# Nanobody substitutions against a Mycobacterium membrane protein from Kutzneria

A surface that mixes charged side chains, exposed hydrophobic strand residues and polar loops poses a chemical problem: a binder must cover nonpolar groups while compensating polar ones for the water they lose. The target here, a Mycobacterium membrane protein from Kutzneria (possibly a single domain of it), presents such a surface.

Target sequence: MTNTRLLPALALLATGGLLAACGGKSYTYEVAVQVDGQGSAQITIEYPTQPGNSDNKTPASTPTTATTTETLPFHRMLLAAGLGHVSVAAKSADGKPVSCAITVEKDTPVKGTAKCDADITESTAN

Starting nanobody: EVQLVESGGGVVQPGGSLRLSCAASGFTFSDNRMYWYRQAAGIERELIASISTDGSTRYVDSVKGRFTISRDNSENTMYLQMNSLRAEDTGLYYCAKPPPPEEFTAGSEDELFYWGQGTLVTVSS

Predicted structure:
């Protein structure tokens, strides 16, 4: 390696280093989840907590799932980290009716009863 | 490297106002959604407001109508105007940037996001 002409650090950075910015563009998606009804419900939420790939063009294959018991009405804003499926499922503690809604960014809300499903896609604003 | 520097905190009476600033560097500010979080003593940080690249805003219910998030892309700066302050607004206020997709791993927002040092807001009579 003694006679190898190493480019100066500035020349290597000039070939792309400085323009390969630290802390590149992030892609987070705001997802509002709502469950209405009386009493309490077991609520299961699925959503992407990681991107499917490094350039944010592939949906996550395994969304994160969390289940909690919550008093109704329940509202939560989630920060999804990438493209993929979002769902909310609710099971009333005493069998009473429930309704849900998922709003991805500025999209029209998706409404349902015990289960709501939505997707975050490349066309979703962020 | 990404740097976020908050300023504008202080001591104020209930009903008062403060304006916080977040100076950003090390990334293309205008391409990125930005967030304000706050942390009261003994509690995890909570998201309170966001502002997207097109200027659209979102607030949690506890601050809606009292706080206004804004940005000036020419100055690489985000702001939080806080009006009608209450004792429960006391805490450290942080600006935050999520990581780009290649830096996301399993972890919490605390572990993965870029944070400033925080600016202290104290609301006391």
């Amino acid at each position: 390696m003694t006679n190898t002409r190493l480019l100066p650090a500035l020349a290597l950075l000039a070939t792309g280093g400085l323009l390969a910015a630290c802390g590149g563009k992030s892609y987070t998606y705001e997802v509002a989840v709502q469950v209405d009804g009386q009493g309490s419900a077991q609520i299961t939420i699925e959503y992407p907590t990681q991107p499917g790939n490094s350039d944010n063009k592939t949906p996550a294959s395994t969304p994160t799932t969390a289940t909690t018991t919550e008093t109704l009405p329940f509202h939560r804003m989630l920060l999804a980290a990438g493209l993929g499926h979002v769902s909310v499922a609710a099971k009333s503690a005493d069998g009473k009716p429930v309704s849900c809604a998922i709003t991805v960014e500025k999209d029209t809300p998706v409404k349902g009863t015990a289960k709501c499903d939505a997707d975050i896609t490349e066309s979703t604003a962020n | 490297e990404v740097q976020l520097v908050e300023s504008g905190g202080g001591v104020v009476q209930p009903g008062g106002s403060l304006r916080l600033s977040c100076a950003a560097s090390g990334f293309t500010f205008s391409d990125n959604r930005m967030y304000w979080y706050r942390q009261a003593a003994g509690i995890e940080r909570e998201l309170i407001a966001s502002i997207s690249t097109d200027g659209s805003t979102r607030y949690v219910d506890s601050v809606k109508g009292r706080f206004t998030i804004s940005r000036d892309n020419s100055e690489n700066t985000m702001y939080l105007q806080m009006n009608s302050l209450r004792a429960e607004d006391t805490g450290l206020y942080y600006c935050a940037k999520p990581p780009p997709p290649e830096e996301f791993t399993a972890g919490s927002e605390d572990e993965l996001f870029y944070w400033g040092q925080g600016t202290l807001v104290t609301v006391s009579s």

None of these binders has been made or assayed; all structures and outcomes are computed. Each variant is built from, and compared with, the best design so far. Numbering is sequential along each chain and follows no antibody scheme.

## D54→K

Binder D54, in CDR2, forms a salt bridge with target K106. The predicted grip of the D54→K variant loosens sharply. No reliable binding geometry emerges, plausibly because an attractive charge pair becomes a repulsive one.

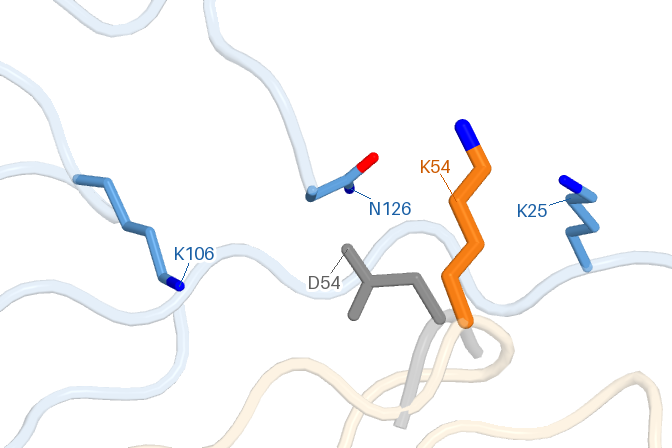
D54→K, with the old side chain gray, the new one orange, and target K25, K106 and N126 blue. The close-ups each come from a single predicted structure, whose polar contacts are dashed; a bond that most other predictions lack is treated as absent in the text.

## S52→M

Binder S52, in CDR2, only grazes target N126. According to the prediction, S52→M makes the binder far worse at holding the target. The complex cannot be modelled with confidence; a long side chain may lack room here.

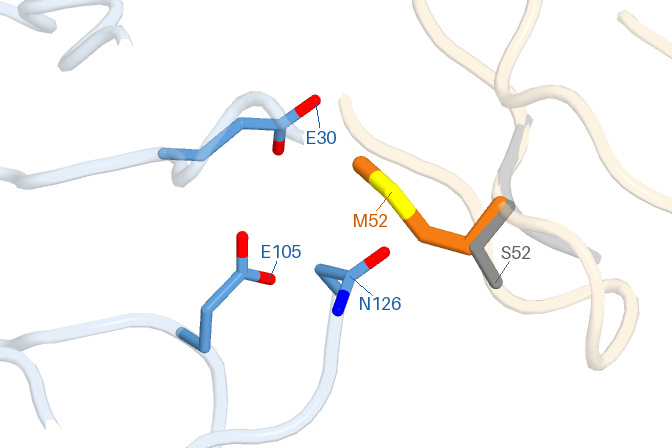
S52→M laid onto the earlier pose, with target E30, E105 and N126.

## P99→R

Binder P99, in CDR3, makes marginal contact with target S26. In the model, P99→R appears to improve binding, and it is carried forward.

The R99 backbone hydrogen-bonds to target Y27. The binder shifts, bringing its D31, F104 and L112 against target G23, Q50 and Y27, respectively, while its D31 and N32 lose hydrogen bonds to target K25 and S26. Replacing proline frees a backbone NH and relaxes the loop, which may matter more than the added charge.

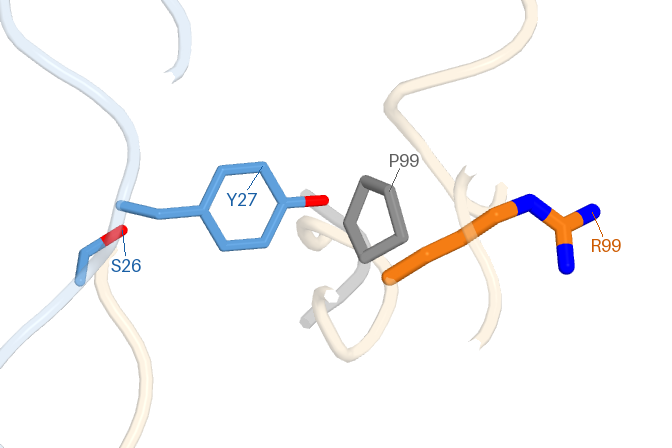
P99→R beside target S26 and Y27.

## P101→F

Binder P101, in CDR3, rests against target Y27 and S54. The computed grip of the P101→F variant loosens. F101 keeps only the Y27 contact, and the repositioned binder loses the packing of its D31 against target G23. The larger ring may be hard to seat with the rest of the loop unchanged.

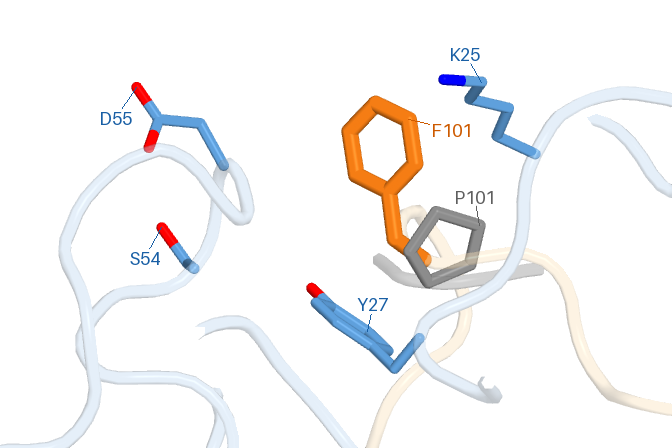
P101→F, with the old binder laid onto the new pose, near target K25, Y27, S54 and D55.

## G107→L

Binder G107, in CDR3, brushes target T49. According to the prediction, G107→L makes the binder worse at holding the target. Leucine lies against target T49 and Q50, but binder L112 leaves target Y27. That loss, or the loss of glycine's backbone freedom, may outweigh the new packing.

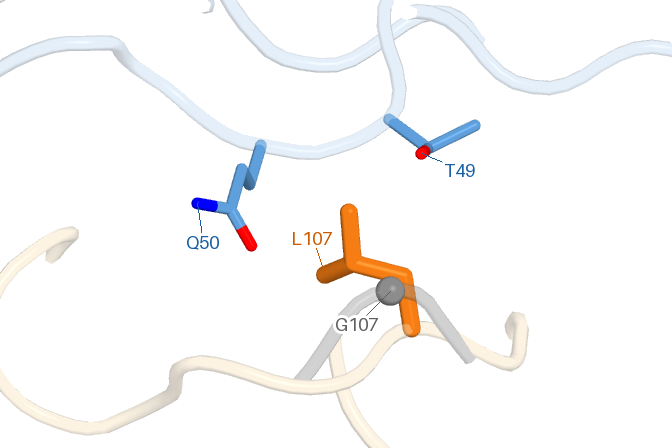
G107→L beside target T49 and Q50.

## P101→F + T105→P

In CDR3, binder P101 contacts target Y27 and S54, and the backbone of binder T105 hydrogen-bonds to target Q50. P101→F + T105→P appears to impair modelled binding severely.

In a shifted pose, F101 meets target Y27, P51, S54 and D55, but P105 only skims T49 and Q50, and binder D31, F104 and L112 each lose a contact. The pair fares worse than P101→F alone, suggesting an added cost from proline, perhaps through the lost hydrogen bond.

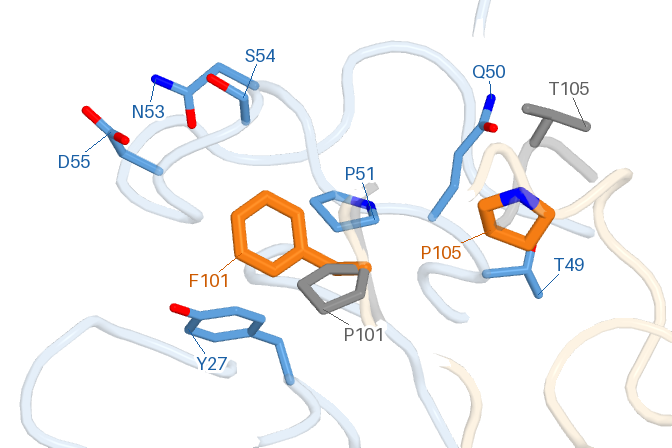
P101→F + T105→P, with the old binder laid onto the new pose, near target residues including Y27, Q50, P51 and S54.

## E102→G + T105→Y

Binder E102, in CDR3, lightly touches target S54, while binder T105 has its backbone bond to target Q50. The predicted grip of the E102→G + T105→Y variant loosens.

Both new residues merely graze those partners. The binder moves, its R99 and L112 lose target Y27, and its D31 loses target G23. The missing backbone bonds may explain the decline, but neither substitution is isolated.

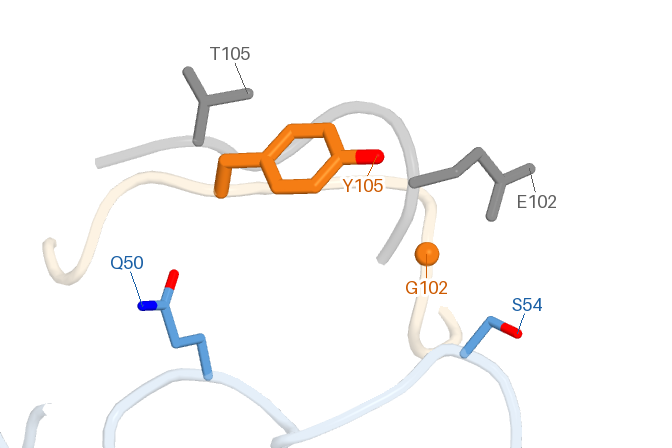
E102→G + T105→Y with target Q50 and S54.

## S52→P

Binder S52 sits just within reach of target N126. According to the prediction, S52→P leaves the binder about as good at holding the target, and serine is retained. Proline settles against N126, while binder R33 loses both that residue and its hydrogen bond to the target T28 backbone as the pose adjusts. A compact residue seems to fit, with gains and losses roughly cancelling.

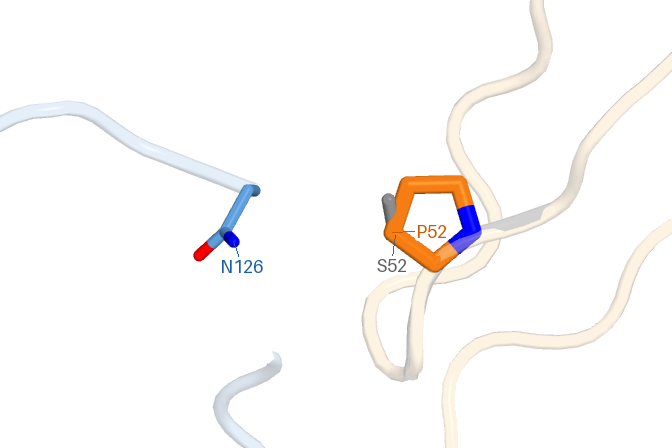
S52→P near target N126, with the old binder laid onto the new pose.

## P101→F + F113→L

Binder P101 lies against target Y27 and S54, and binder F113, also in CDR3, against target L79. P101→F + F113→L appears to improve predicted binding, and both substitutions join R99 in the best design so far.

L113 keeps the L79 contact, while F101 meets target Y27, P51 and S54 and forms a main-chain hydrogen bond with K25. In the new pose, binder Y35 reaches target E30, binder E44 pairs with target R76, and binder E109 bonds to the target L79 backbone. Two hydrogen bonds to target T28 and the binder D31 contact with G23 disappear.

Because P101→F alone is unfavorable, F113→L makes the difference in this background, possibly by letting the loop reseat around a smaller side chain. Its effect without F101 is unknown.

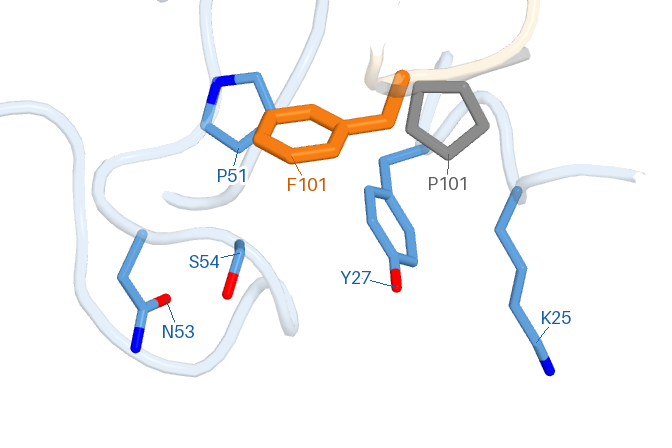
P101→F, with the old binder laid onto the new pose, among target K25, Y27, P51, N53 and S54.

## Y35→K

Binder Y35, in CDR1, spans target E30 and L79. The modelled grip of the Y35→K variant loosens greatly, and no dependable pose is found. Although lysine could in principle pair with E30, it probably cannot replace a broad ring over hydrophobic L79.

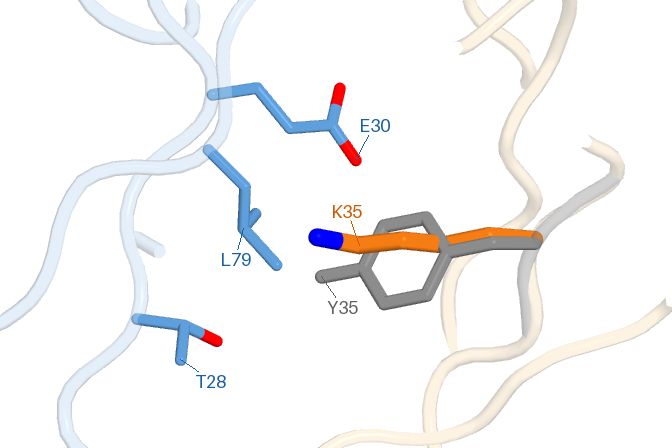
Y35→K laid onto the earlier pose, with target T28, E30 and L79.

## R58→Y + F101→Y

Binder R58, in CDR2, contacts target E30, M77 and E105, forming a salt bridge with E30. Binder F101 engages target K25, Y27, P51 and S54. According to the prediction, R58→Y + F101→Y makes the binder much worse at holding the target.

Y58 retains only M77, and Y101 only Y27 and the K25 backbone bond. The pose shifts, separating binder E44 and D61 from target R76 and H75. Losing the E30 salt bridge is a likely cause, although this variant does not separate the two substitutions.

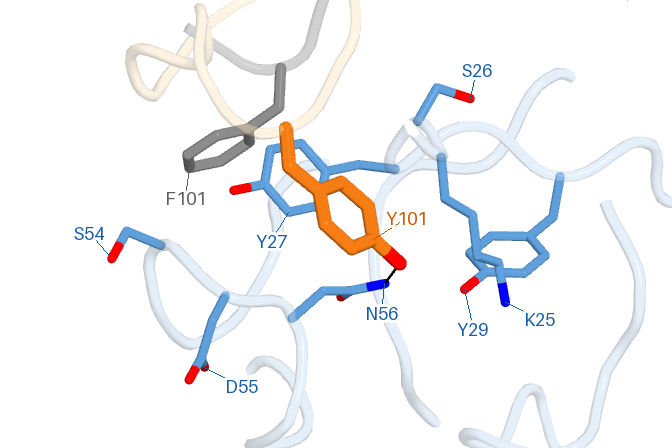
F101→Y among target residues including K25, Y27 and S54.

## E103→D

Binder E103, in CDR3, has no persistent contact with the target. E103→D appears to have essentially no effect on computed binding and is not adopted. Aspartate also finds no steady partner, so shortening this acidic side chain probably changes little.

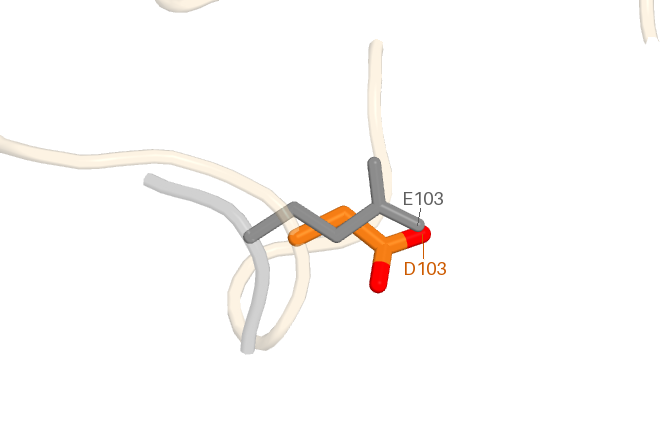
E103→D, with no target residue near enough to draw.

## R33→W

Binder R33, in CDR1, forms salt bridges with target E30 and E105. The predicted grip of the R33→W variant loosens drastically. The binder cannot be placed reliably, presumably because a bulky, neutral indole cannot compensate two carboxylates.

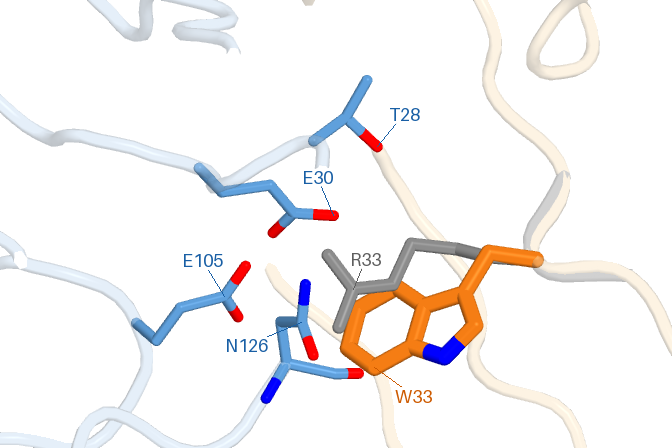
R33→W laid onto the earlier pose, with target T28, E30, E105 and N126.

## P100→N

Binder P100, in CDR3, has glancing contacts with target G23 and K25. According to the prediction, P100→N makes the binder worse at holding the target.

N100 only brushes target Y27. As the pose changes, binder Y35 regains its bond to target T28 and binder L47 meets target L79, but binder E44 loses target R76. These mixed changes do not clearly explain the result; proline may help shape the loop.

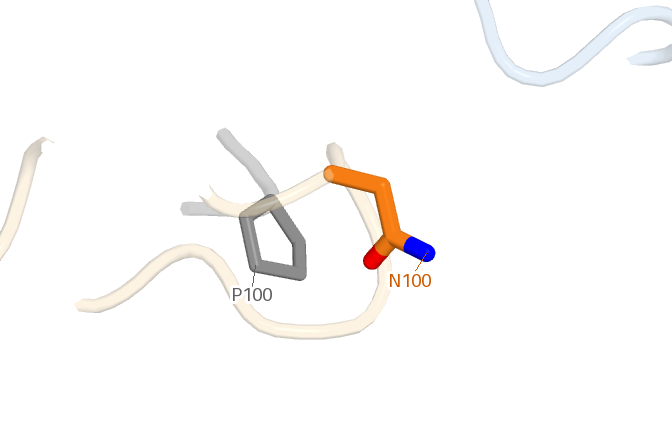
P100→N, with the old binder laid onto the new pose and no target residue near enough to draw.

## F101→Y + L112→T

Binder F101 bonds to the target K25 backbone and touches Y27, P51 and S54, while binder L112, in CDR3, covers target L79 and A81. F101→Y + L112→T appears to improve predicted binding, and both substitutions are kept.

Y101 preserves the K25 bond and the Y27 and S54 contacts, and T112 sits against target T49 and A81. New hydrogen bonds join the binder G107 backbone to target T64, and binder E109 to target Y47. The smaller threonine may let the loop approach more closely, but neither substitution can be credited alone.

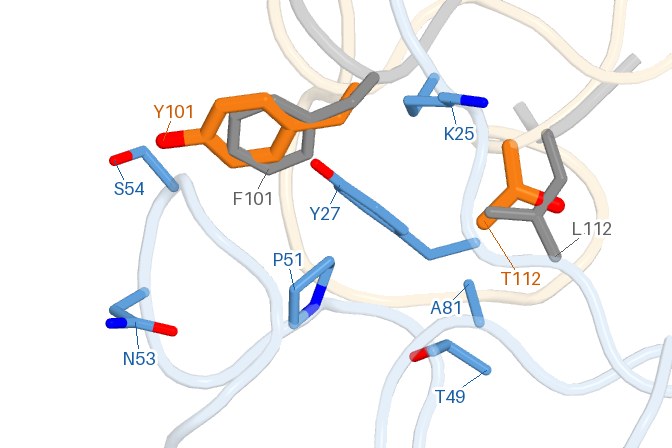
F101→Y + L112→T among target residues including K25, Y27, T49, S54 and A81.

## G26→M

Binder G26, in CDR1, makes no lasting contact with the target. The computed grip of the G26→M variant neither tightens nor loosens appreciably, so glycine stays. Framework L47 gains a contact with target L78, but methionine itself remains unengaged, which probably explains the indifference.

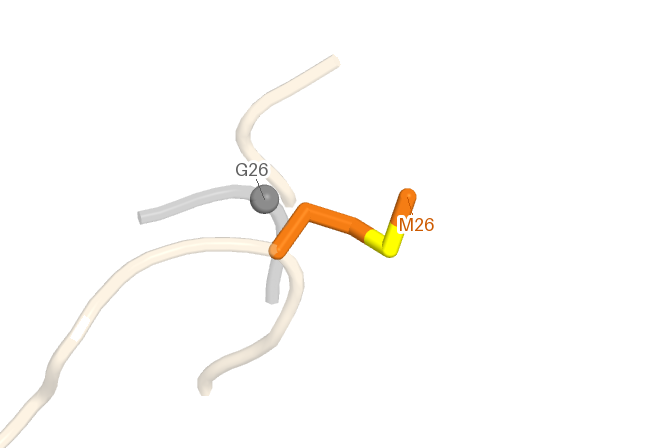
G26→M, with no target residue near enough to draw.

## Final design and what the predictions favor

The best design overall carries P99→R + P101→Y + L112→T + F113→L. Its predicted binding is far better than that of the starting nanobody, and its interface is modelled with confidence.

Final sequence: EVQLVESGGGVVQPGGSLRLSCAASGFTFSDNRMYWYRQAAGIERELIASISTDGSTRYVDSVKGRFTISRDNSENTMYLQMNSLRAEDTGLYYCAKPRPYEEFTAGSEDETLYWGQGTLVTVSS

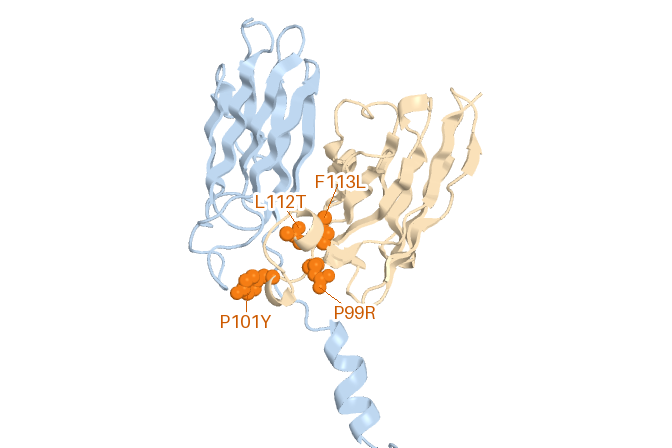
The final complex, with the target pale blue, the binder pale orange and side chains that differ from the start as orange spheres.

The predictions favor arginines at binder positions 33 and 58, facing target E30 and E105, with binder S50 adding a hydrogen bond to E30. They also favor nonpolar cover for the target strands: binder Y35 and L113 over L79, and framework L47 and V60 over M77.

In CDR3, the favored arrangement puts aromatic residues at 101, against target Y27, and at 104, against target Q50, P51 and A81. The ring at 101 is favored only alongside leucine at 113, and tyrosine there succeeds together with threonine at 112. Arginine is preferred to proline at 99, whereas proline is preferred to asparagine at 100. Hydrogen bonds from binder Y101, G107 and E109 fasten the loop to the target.

The predictions argue against removing the arginines that face the acidic patch, placing lysine at binder position 35 or 54, putting long or bulky side chains at 52 or 107, and introducing proline at 105. The changes tried at noncontacting positions 26 and 103 offer no clear predicted benefit.